Review of a nanobody design against an MTH538 TIR-like domain

The starting design was a 118-residue nanobody, modelled against an MTH538 TIR-like domain from the Bacteroidota/Chlorobiota group. Every structure and binding outcome here is a computed prediction, and none was measured in an assay.

Target sequence: MANRKNVFLSHHSVDEHQIGKLKALLGRKGYEIRNSSIDSTKPNNATSPDYIKSILRPLINWAGTFVCIIGKDTATREWVNWEIKQAHLQGKHIVGVFAHGASDADVPENLNKYGHSLVKWTGDNLINAIEGDTKWCNDDGTSRPNFSGILRSTC

Starting nanobody: QVQLVESGGGLVQAGGSLRLSCAASGSTSGIDLMGWYRQAPGKQRDFLAVITSDGYTDYADSVKGRFTISRDNAKNTAYLQMNSLKVEDTAVYYCAAFDLHDILKAYWGQGTQVTVSS

The two are predicted to dock like this:
């Protein structure tokens, strides 16, 4: 139902420079982009789970494609996994992308469970994944084992 | 620097209706998501409704079908139409606007009291 060109970027604790490059690429290709970052280092009344969910849920609903930018920060892992589960429950196309410096050990559990594609950070990989490609790759671009019931192809 | 001003609160009988307004002013170009929350005495602030600048909405289950959020982008104003009000809707109602690049950096209004009497 949501526009395939609507992309939600989940990029908790990922380098702003890397995010900027990705947004520029997607913008040049005509994608509409919304993104959010949770800073787990600054708790306050606005950080209650229900409050944060109220912000994220409509952003995910607006998207046709949910993109998880995989970074090294484990402090936001619960939020990343919740976002992926929400995207799954809402029937969204789910794409994972390794940020520079991220590794196979950084992949969120729910991305392994529910992700449709997982690719190395290149413009072609990301665009193809958003367009429906189902490549399932390690951080080095080699094929990653598929232990889910989701159809995934080799790299 | 974004300032939010709520209006439209007051006393209403159960079954009645109210329309809340939230006008945003200042540096509003970075604001996409606007929403309504409420807080009853001794309780946490509860989510009610949110709307994106292009009209996507979400609602708490407790108000779905009774409350409608809308916005006028030219006026930087969000509205909450509240129908079929119940005594349990009594609370201070807060408007929020969010910077999507840092969702923990929200702008809040001062709140407007809504009191529903039987």
């Amino acid at each position: 139902m949501a526009n395939r060109k609507n992309v939600f970027l989940s990029h908790h604790s990922v380098d702003e420079h890397q995010i900027g490059k990705l947004k520029a690429l997607l913008g040049r290709k005509g994608y509409e982009i919304r993104n959010s970052s949770i800073d787990s280092t600054k708790p306050n009344n606005a950080t209650s789970p229900d409050y944060i969910k109220s912000i994220l849920r409509p952003l995910i609903n607006w998207a046709g494609t949910f993109v998880c930018i995989i970074g090294k920060d484990t402090a936001t892992r619960e939020w990343v996994n919740w976002e992926i589960k929400q995207a799954h429950l809402q029937g969204k196309h789910i794409v994972g992308v390794f940020a520079h410096g991220a590794s196979d050990a950084d992949v969120p559990e729910n991305l392994n469970k529910y992700g449709h594609s997982l690719v190395k950070w290149t413009g072609d990989n990301l665009i193809n994944a958003i367009e429906g490609d189902t490549k399932w790759c390690n951080d080095d671009g080699t094929s990653r084992p598929n232990f889910s019931g989701i159809l995934r192809s080799t790299c | 620097q974004v300032q939010l001003v709520e209006s439209g609160g007051g006393l209403v009988q159960a079954g009645g209706s109210l329309r809340l307004s939230c006008a945003a002013s200042g540096s509003t170009s970075g604001i996409d998501l606007m929403g309504w929350y409420r807080q009853a005495p001794g309780k946490q602030r509860d989510f009610l409704a949110v709307i994106t600048s292009d009209g996507y909405t979400d609602y708490a289950d407790s108000v779905k079908g009774r409350f409608t959020i809308s916005r006028d982008n030219a006026k930087n104003t969000a509205y909450l139409q509240m129908n079929s009000l119940k005594v349990e809707d009594t609370a201070v109602y807060y408007c929020a606007a969010f910077d999507l690049h840092d969702i923990l950096k929200a702008y809040w209004g001062q709140g407007t009291q809504v009191t529903v009497s039987s």

Residues are numbered sequentially along each chain, not by an antibody scheme. The nanobody lay along the target's helical stretch from Y51 to W62. Its framework residues Y37, F47 and W108 covered target Y51 and S54, while L33 in CDR1 and F98 in CDR3 met target I55. CDR2 ran past target P58, N61 and W62, with binder D58 forming a salt bridge to target R57. Binder D32 and D54 paired with R34 on a target strand, and L100, I103 and L104 in CDR3 reached that strand, the helix and an adjoining loop. Each mutant was made from the best design so far, called the template, and compared with it.

Mutant 1. Where T52I, D58P and L100V were made together, predicted affinity fell steeply. The complex could no longer be modelled with confidence. In the template, CDR2 T52 had touched target R34, and CDR3 L100 had lain against target R34 and L59. Proline could not replace the charge that binder D58 offered target R57, and valine has less reach than leucine, but no single change could be blamed.

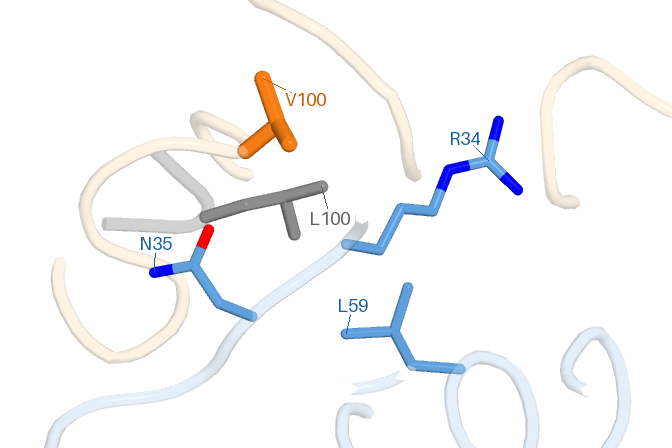
L100V beside target R34, N35 and L59, with the old side chain in gray, the new one in orange and target residues in blue. Each close-up shows one of several predicted models, with close polar atoms joined by dashes; only those that persist from model to model count as bonds in the text.

Mutant 2. The computed verdict on T52L with S53D, both in CDR2, was improved binding. Threonine 52 had touched target R34, whereas leucine settled against target W62. Serine 53 had only grazed target R34, whereas aspartate formed a salt bridge with it. The nanobody shifted, and its L100 gained a backbone hydrogen bond to target N35, while its D54 lost its bonds to target R34 and W62. Matching a hydrocarbon to the tryptophan and an acid to the arginine plausibly helped, though their shares were not separated. This became the template.

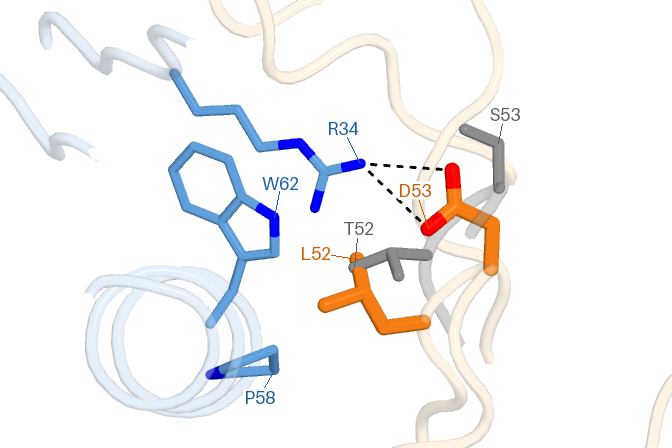
T52L and S53D with target R34, P58 and W62.

Mutant 3. The short version for Y56N with D102W was likely much worse binding. No reliable placement emerged. CDR2 Y56 had covered target P58 and N61, and CDR3 D102 had just reached target N35. Losing the ring over the helix, or adding a bulky one near the strand, could each have been responsible.

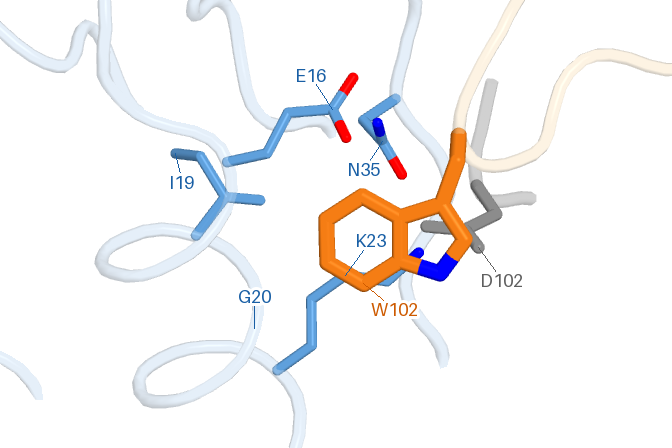
D102W with target E16, I19, G20, K23 and N35.

Mutant 4. With D32R and D58E engineered in, the nanobody was predicted to be a far looser partner. Its position on the target became uncertain. CDR1 D32 had formed a salt bridge with target R34, so arginine there would probably be repelled. Glutamate at 58 kept the charge that paired with target R57 but lengthened the side chain, and its own effect remained unknown.

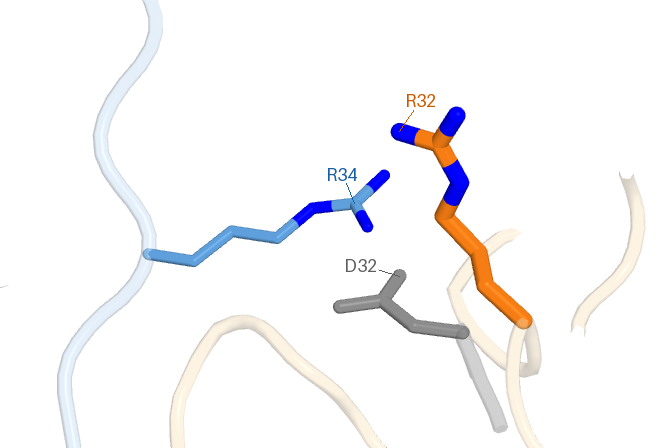
D32R next to target R34.

Mutant 5. Against the template, D58R likely lost on binding by a wide margin. This change alone left no dependable model of the complex. It removed the salt bridge from CDR2 to target R57 and put a positive charge in the acid's place, which suggested that this part of the helix needed a negative partner.

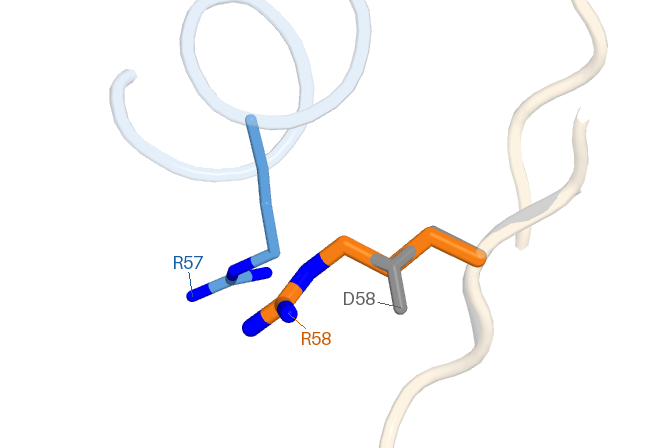
D58R near target R57, with the mutant laid onto the template's pose.

Mutant 6. After F98E, the computed affinity was much lower. No convincing binding mode remained. The phenylalanine in CDR3 had rested against target Y51 and I55. Glutamate took away the ring and brought a charge to a largely nonpolar patch, where shedding its water would probably be costly.

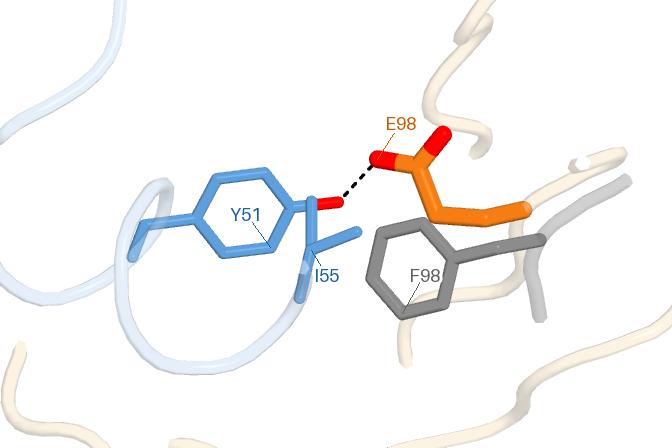
F98E with target Y51 and I55.

Mutant 7. Where L52Y and L104I were combined, predicted affinity dropped sharply. The nanobody could not be placed reliably. CDR2 L52 had lain against target W62, and CDR3 L104 against target I55. Tyrosine added considerable bulk beside the helix, while isoleucine only rearranged leucine's atoms. Crowding at 52 was therefore the likelier cause, though unproven.

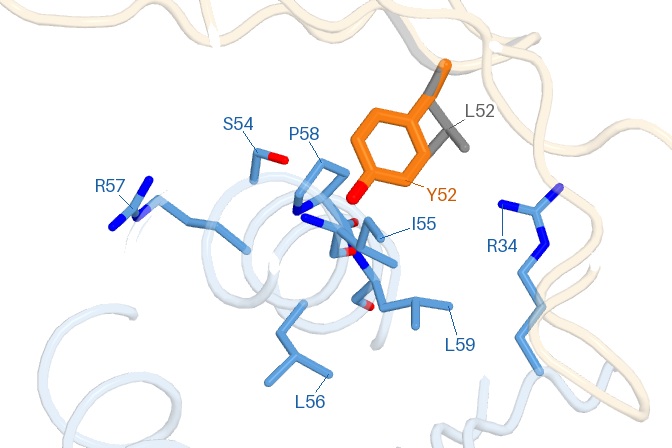
L52Y near target R34, P58, L59 and neighboring helix residues, with the mutant laid onto the template's pose.

Mutant 8. For L33G with V50I, the modelled verdict was worsened binding. Isoleucine 50 in CDR2 made firm contact with target I55 and P58, where valine had only skimmed the helix. Glycine 33 in CDR1, however, gave up leucine's hold on those same residues. The nanobody moved, breaking the salt bridge from its D32 to target R34 and restoring one from its D54. The larger residue at 50 apparently could not make up for the missing leucine.

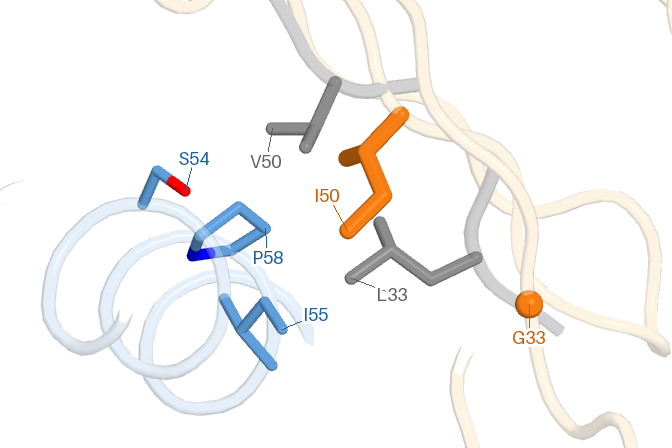
V50I and L33G with target S54, I55 and P58.

Mutant 9. In short, D54E, F98H and D102G together likely gave better binding. In CDR2, aspartate 54 had hardly reached target W62, but the longer glutamate hydrogen-bonded to it and formed a salt bridge with target R34. In CDR3, histidine 98 kept phenylalanine's contacts with target Y51 and I55 and added a hydrogen bond to Y51. Unlike glutamate, it supplied polarity while retaining a ring. Glycine 102 replaced a glancing contact with target N35 by a backbone hydrogen bond. Any of these could have contributed, and all were carried into the new template.

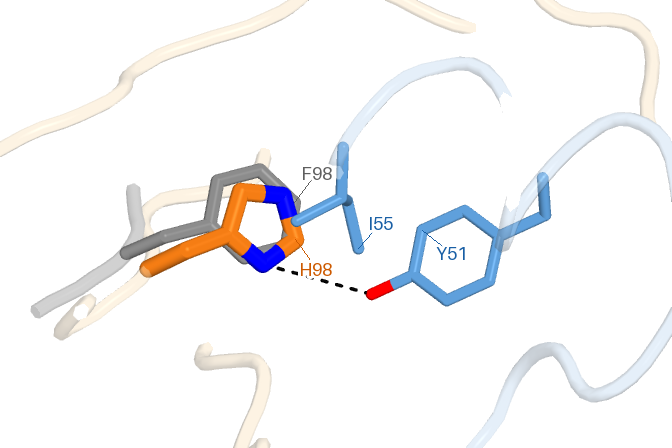
F98H with target Y51 and I55.

Mutant 10. With A106S engineered in, the nanobody was expected to be an essentially unchanged partner. The CDR3 alanine had sat at the fringe of target N44 and Y51. Serine hydrogen-bonded to Y51, but binder H98 lost its own bond to that tyrosine, and binder W108 left target A46. The new bond seemed to be an exchange with no net gain, and the template was kept.

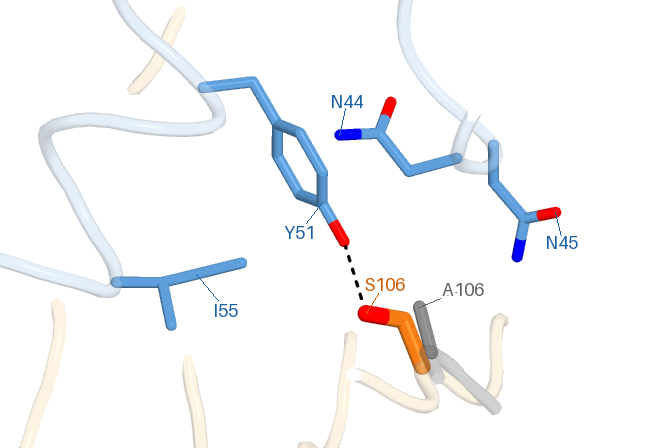
A106S with target N44, N45, Y51 and I55.

Mutant 11. Against the template, A106L likely lost on binding. Leucine reached target A46 and Y51, making fuller contact than alanine had, but framework W108 again lost target A46. The larger side chain may have displaced a neighbor that was already well placed.

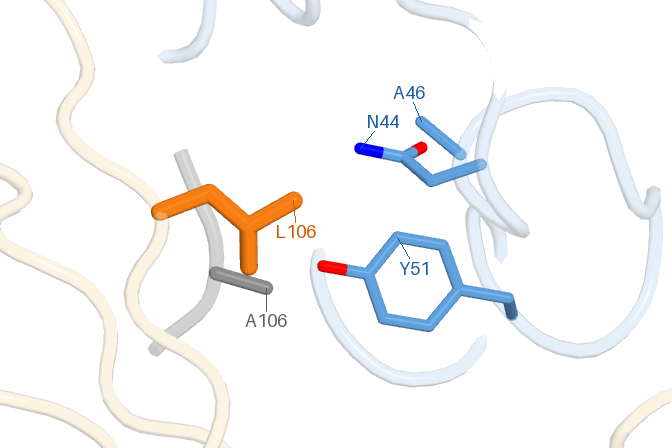
A106L with target N44, A46 and Y51.

Mutant 12. After L33I, L52Y and E54D, predicted affinity was far lower. The model gave no trustworthy arrangement. The changes altered the CDR1 leucine on target I55 and P58, enlarged the CDR2 leucine beside target W62, and shortened the acid that had reached target R34 and W62. Tyrosine 52 had now twice accompanied a severe loss, though never on its own.

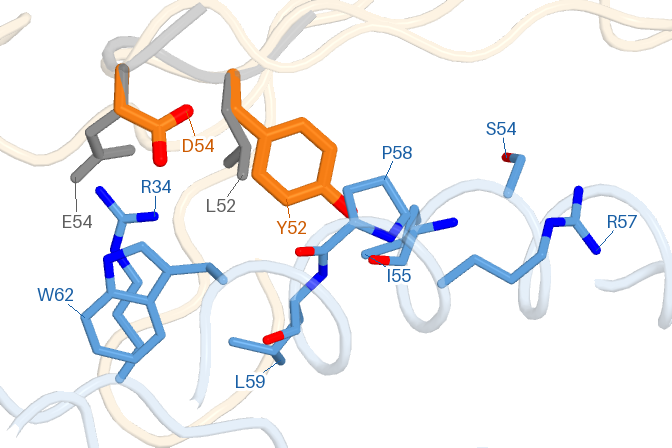
L52Y and E54D near target R34, P58, L59 and W62, with the mutant laid onto the template's pose.

Mutant 13. Where L52V and I103P were made, computed affinity fell a long way. Valine still touched target W62, and proline, like the CDR3 isoleucine before it, only brushed target S37. Binder H101 lost contact with target R34. These small differences did not explain so large a drop, although proline may have constrained the loop.

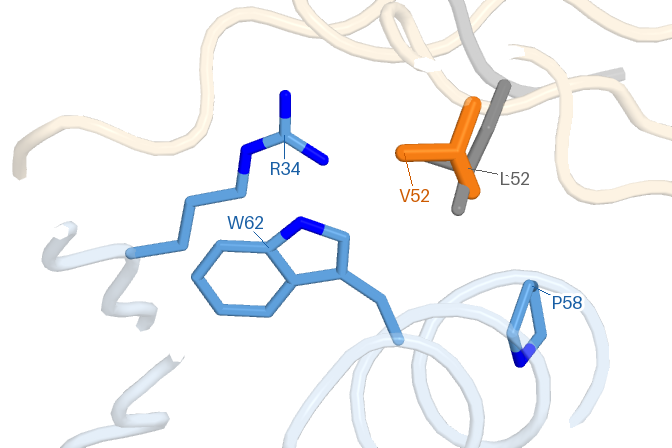
L52V with target R34, P58 and W62.

Mutant 14. The predicted verdict on D58N, L100V and A106S was greatly worsened binding. No well-defined complex was obtained. Asparagine removed the charge facing target R57, and valine shortened the side chain lying against target R34 and L59. A106S had been neutral alone, so suspicion fell on the other two changes.

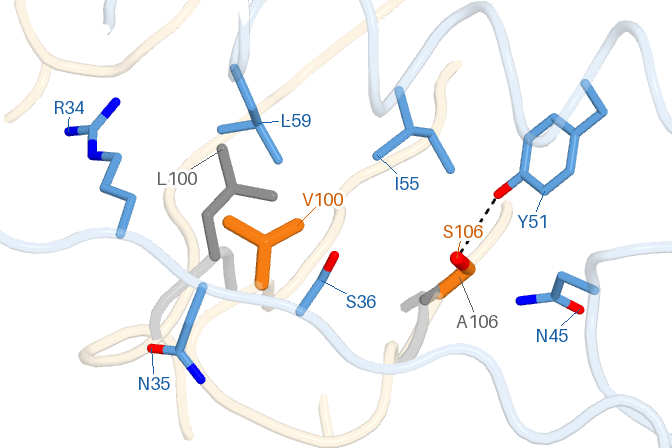
L100V and A106S with target R34, N35, Y51, I55, L59 and nearby residues.

Mutant 15. The short version for L52T was likely much worse binding. Restoring the original threonine gave up leucine's contact with target W62 and left only a faint one with target P58. Binder L100 and H101 also came away from target R34. This isolated change showed that the template depended on leucine 52, probably for its nonpolar reach to the helix.

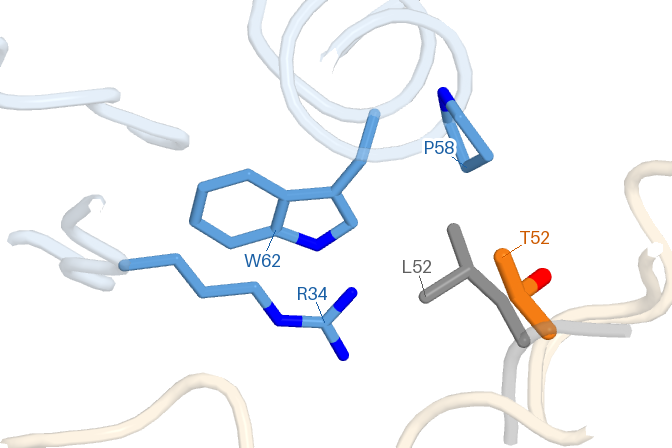
L52T with target R34, P58 and W62.

Mutant 16. With L104I engineered in, the nanobody was predicted to be a tighter partner. Leucine had rested on target I55. Isoleucine kept that contact, added target S37 and I38, and formed backbone hydrogen bonds with target S37 and D39. Binder I103 also reached target D39. Isoleucine's branching favors an extended backbone, which may have helped CDR3 pair with this loop. The gain came despite binder D53 and E54 losing their salt bridges to target R34, and it strengthened the case against tyrosine in mutant 7. This became the template.

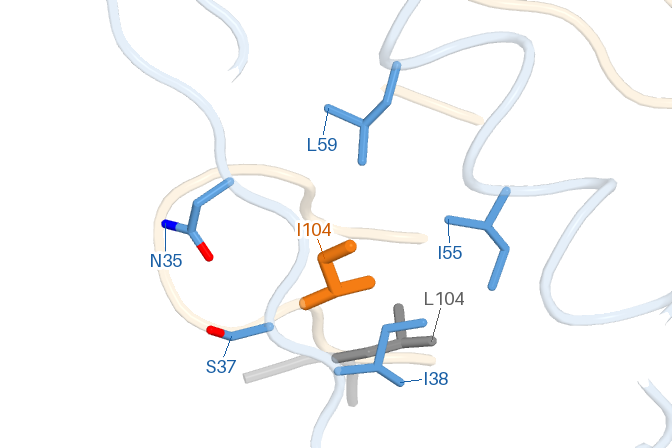
L104I with target N35, S37, I38, I55 and L59.

Mutant 17. Against the template, Y56L with I103R likely lost on binding. Leucine 56 kept tyrosine's contacts with target P58 and N61 and added W62. Arginine 103 made only slight contact with target S37 and D39, where isoleucine had sat snugly. The nanobody shifted, and although its D53 and E54 regained target R34, its I104 lost target I38 and the backbone bond to D39. The loosened CDR3 was a plausible cause.

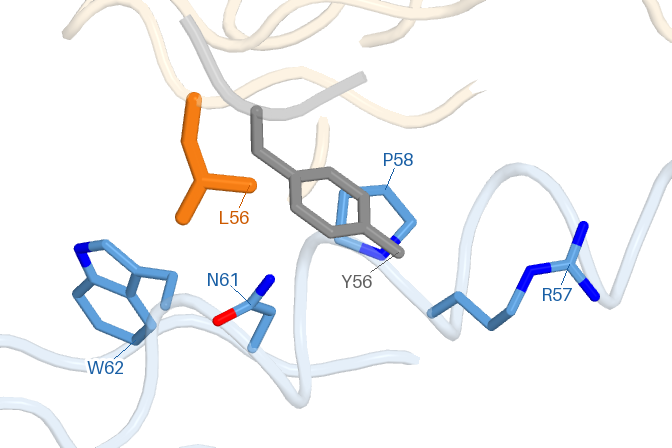
Y56L with target R57, P58, N61 and W62.

Mutant 18. After D53R and Y56L, the computed affinity was about the same. In CDR2, aspartate 53 had no stable contact left to lose, and arginine only approached target R34. Leucine 56 again met target P58, N61 and W62. As the nanobody shifted, its E54 regained target R34, while its I103 and I104 lost some contact with the target loop. Gains and losses appeared to cancel, so the template stayed. The tie also pointed to I103R as the likelier liability in mutant 17.

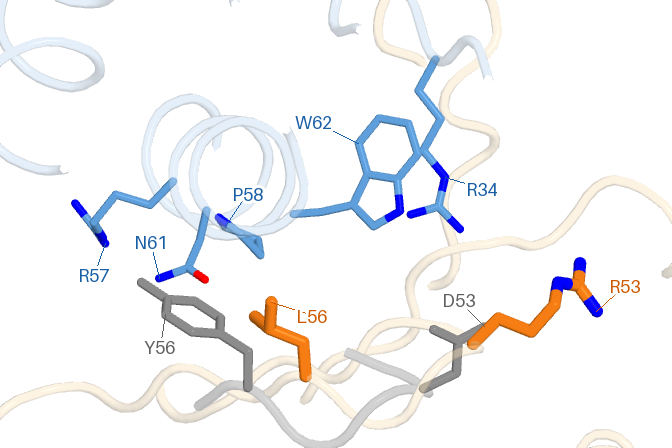
Y56L and D53R with target R34, R57, P58, N61 and W62.

The best design overall was mutant 16, carrying T52L, S53D, D54E, F98H, D102G and L104I. It was predicted to bind far better than the start, and its interface was modelled with confidence.

Final nanobody: QVQLVESGGGLVQAGGSLRLSCAASGSTSGIDLMGWYRQAPGKQRDFLAVILDEGYTDYADSVKGRFTISRDNAKNTAYLQMNSLKVEDTAVYYCAAHDLHGIIKAYWGQGTQVTVSS

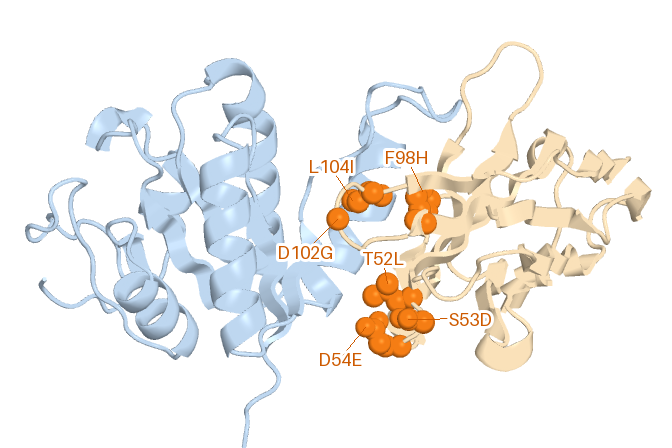
The whole final complex, with the target in pale blue, the nanobody in pale orange and side chains that differ from the start as orange spheres.

For this target, the predictions favored nonpolar cover along the helix, with acids facing the arginines. Target Y51 and I55 suited a ring at binder 98, either phenylalanine or histidine, flanked by framework Y37 and W108. Target I55, P58 and L59 suited leucines at binder 33, 52 and 100, with the firmest evidence at 52. Tyrosine or leucine at 56 could cover target P58 and N61. Aspartates at binder 58 and 32 held target R57 and R34, while the salt bridges from 53 and 54 proved dispensable. The target loop from S37 to D39 was best served by isoleucines at binder 103 and 104, with backbone pairing from 104.

The predictions weighed directly against arginine at binder 58, glutamate at 98, threonine at 52 and leucine at 106. On evidence from combined changes only, they also discouraged other replacements at 58, arginine at 32, glycine at 33, tyrosine or valine at 52, valine at 100, and proline or arginine at 103.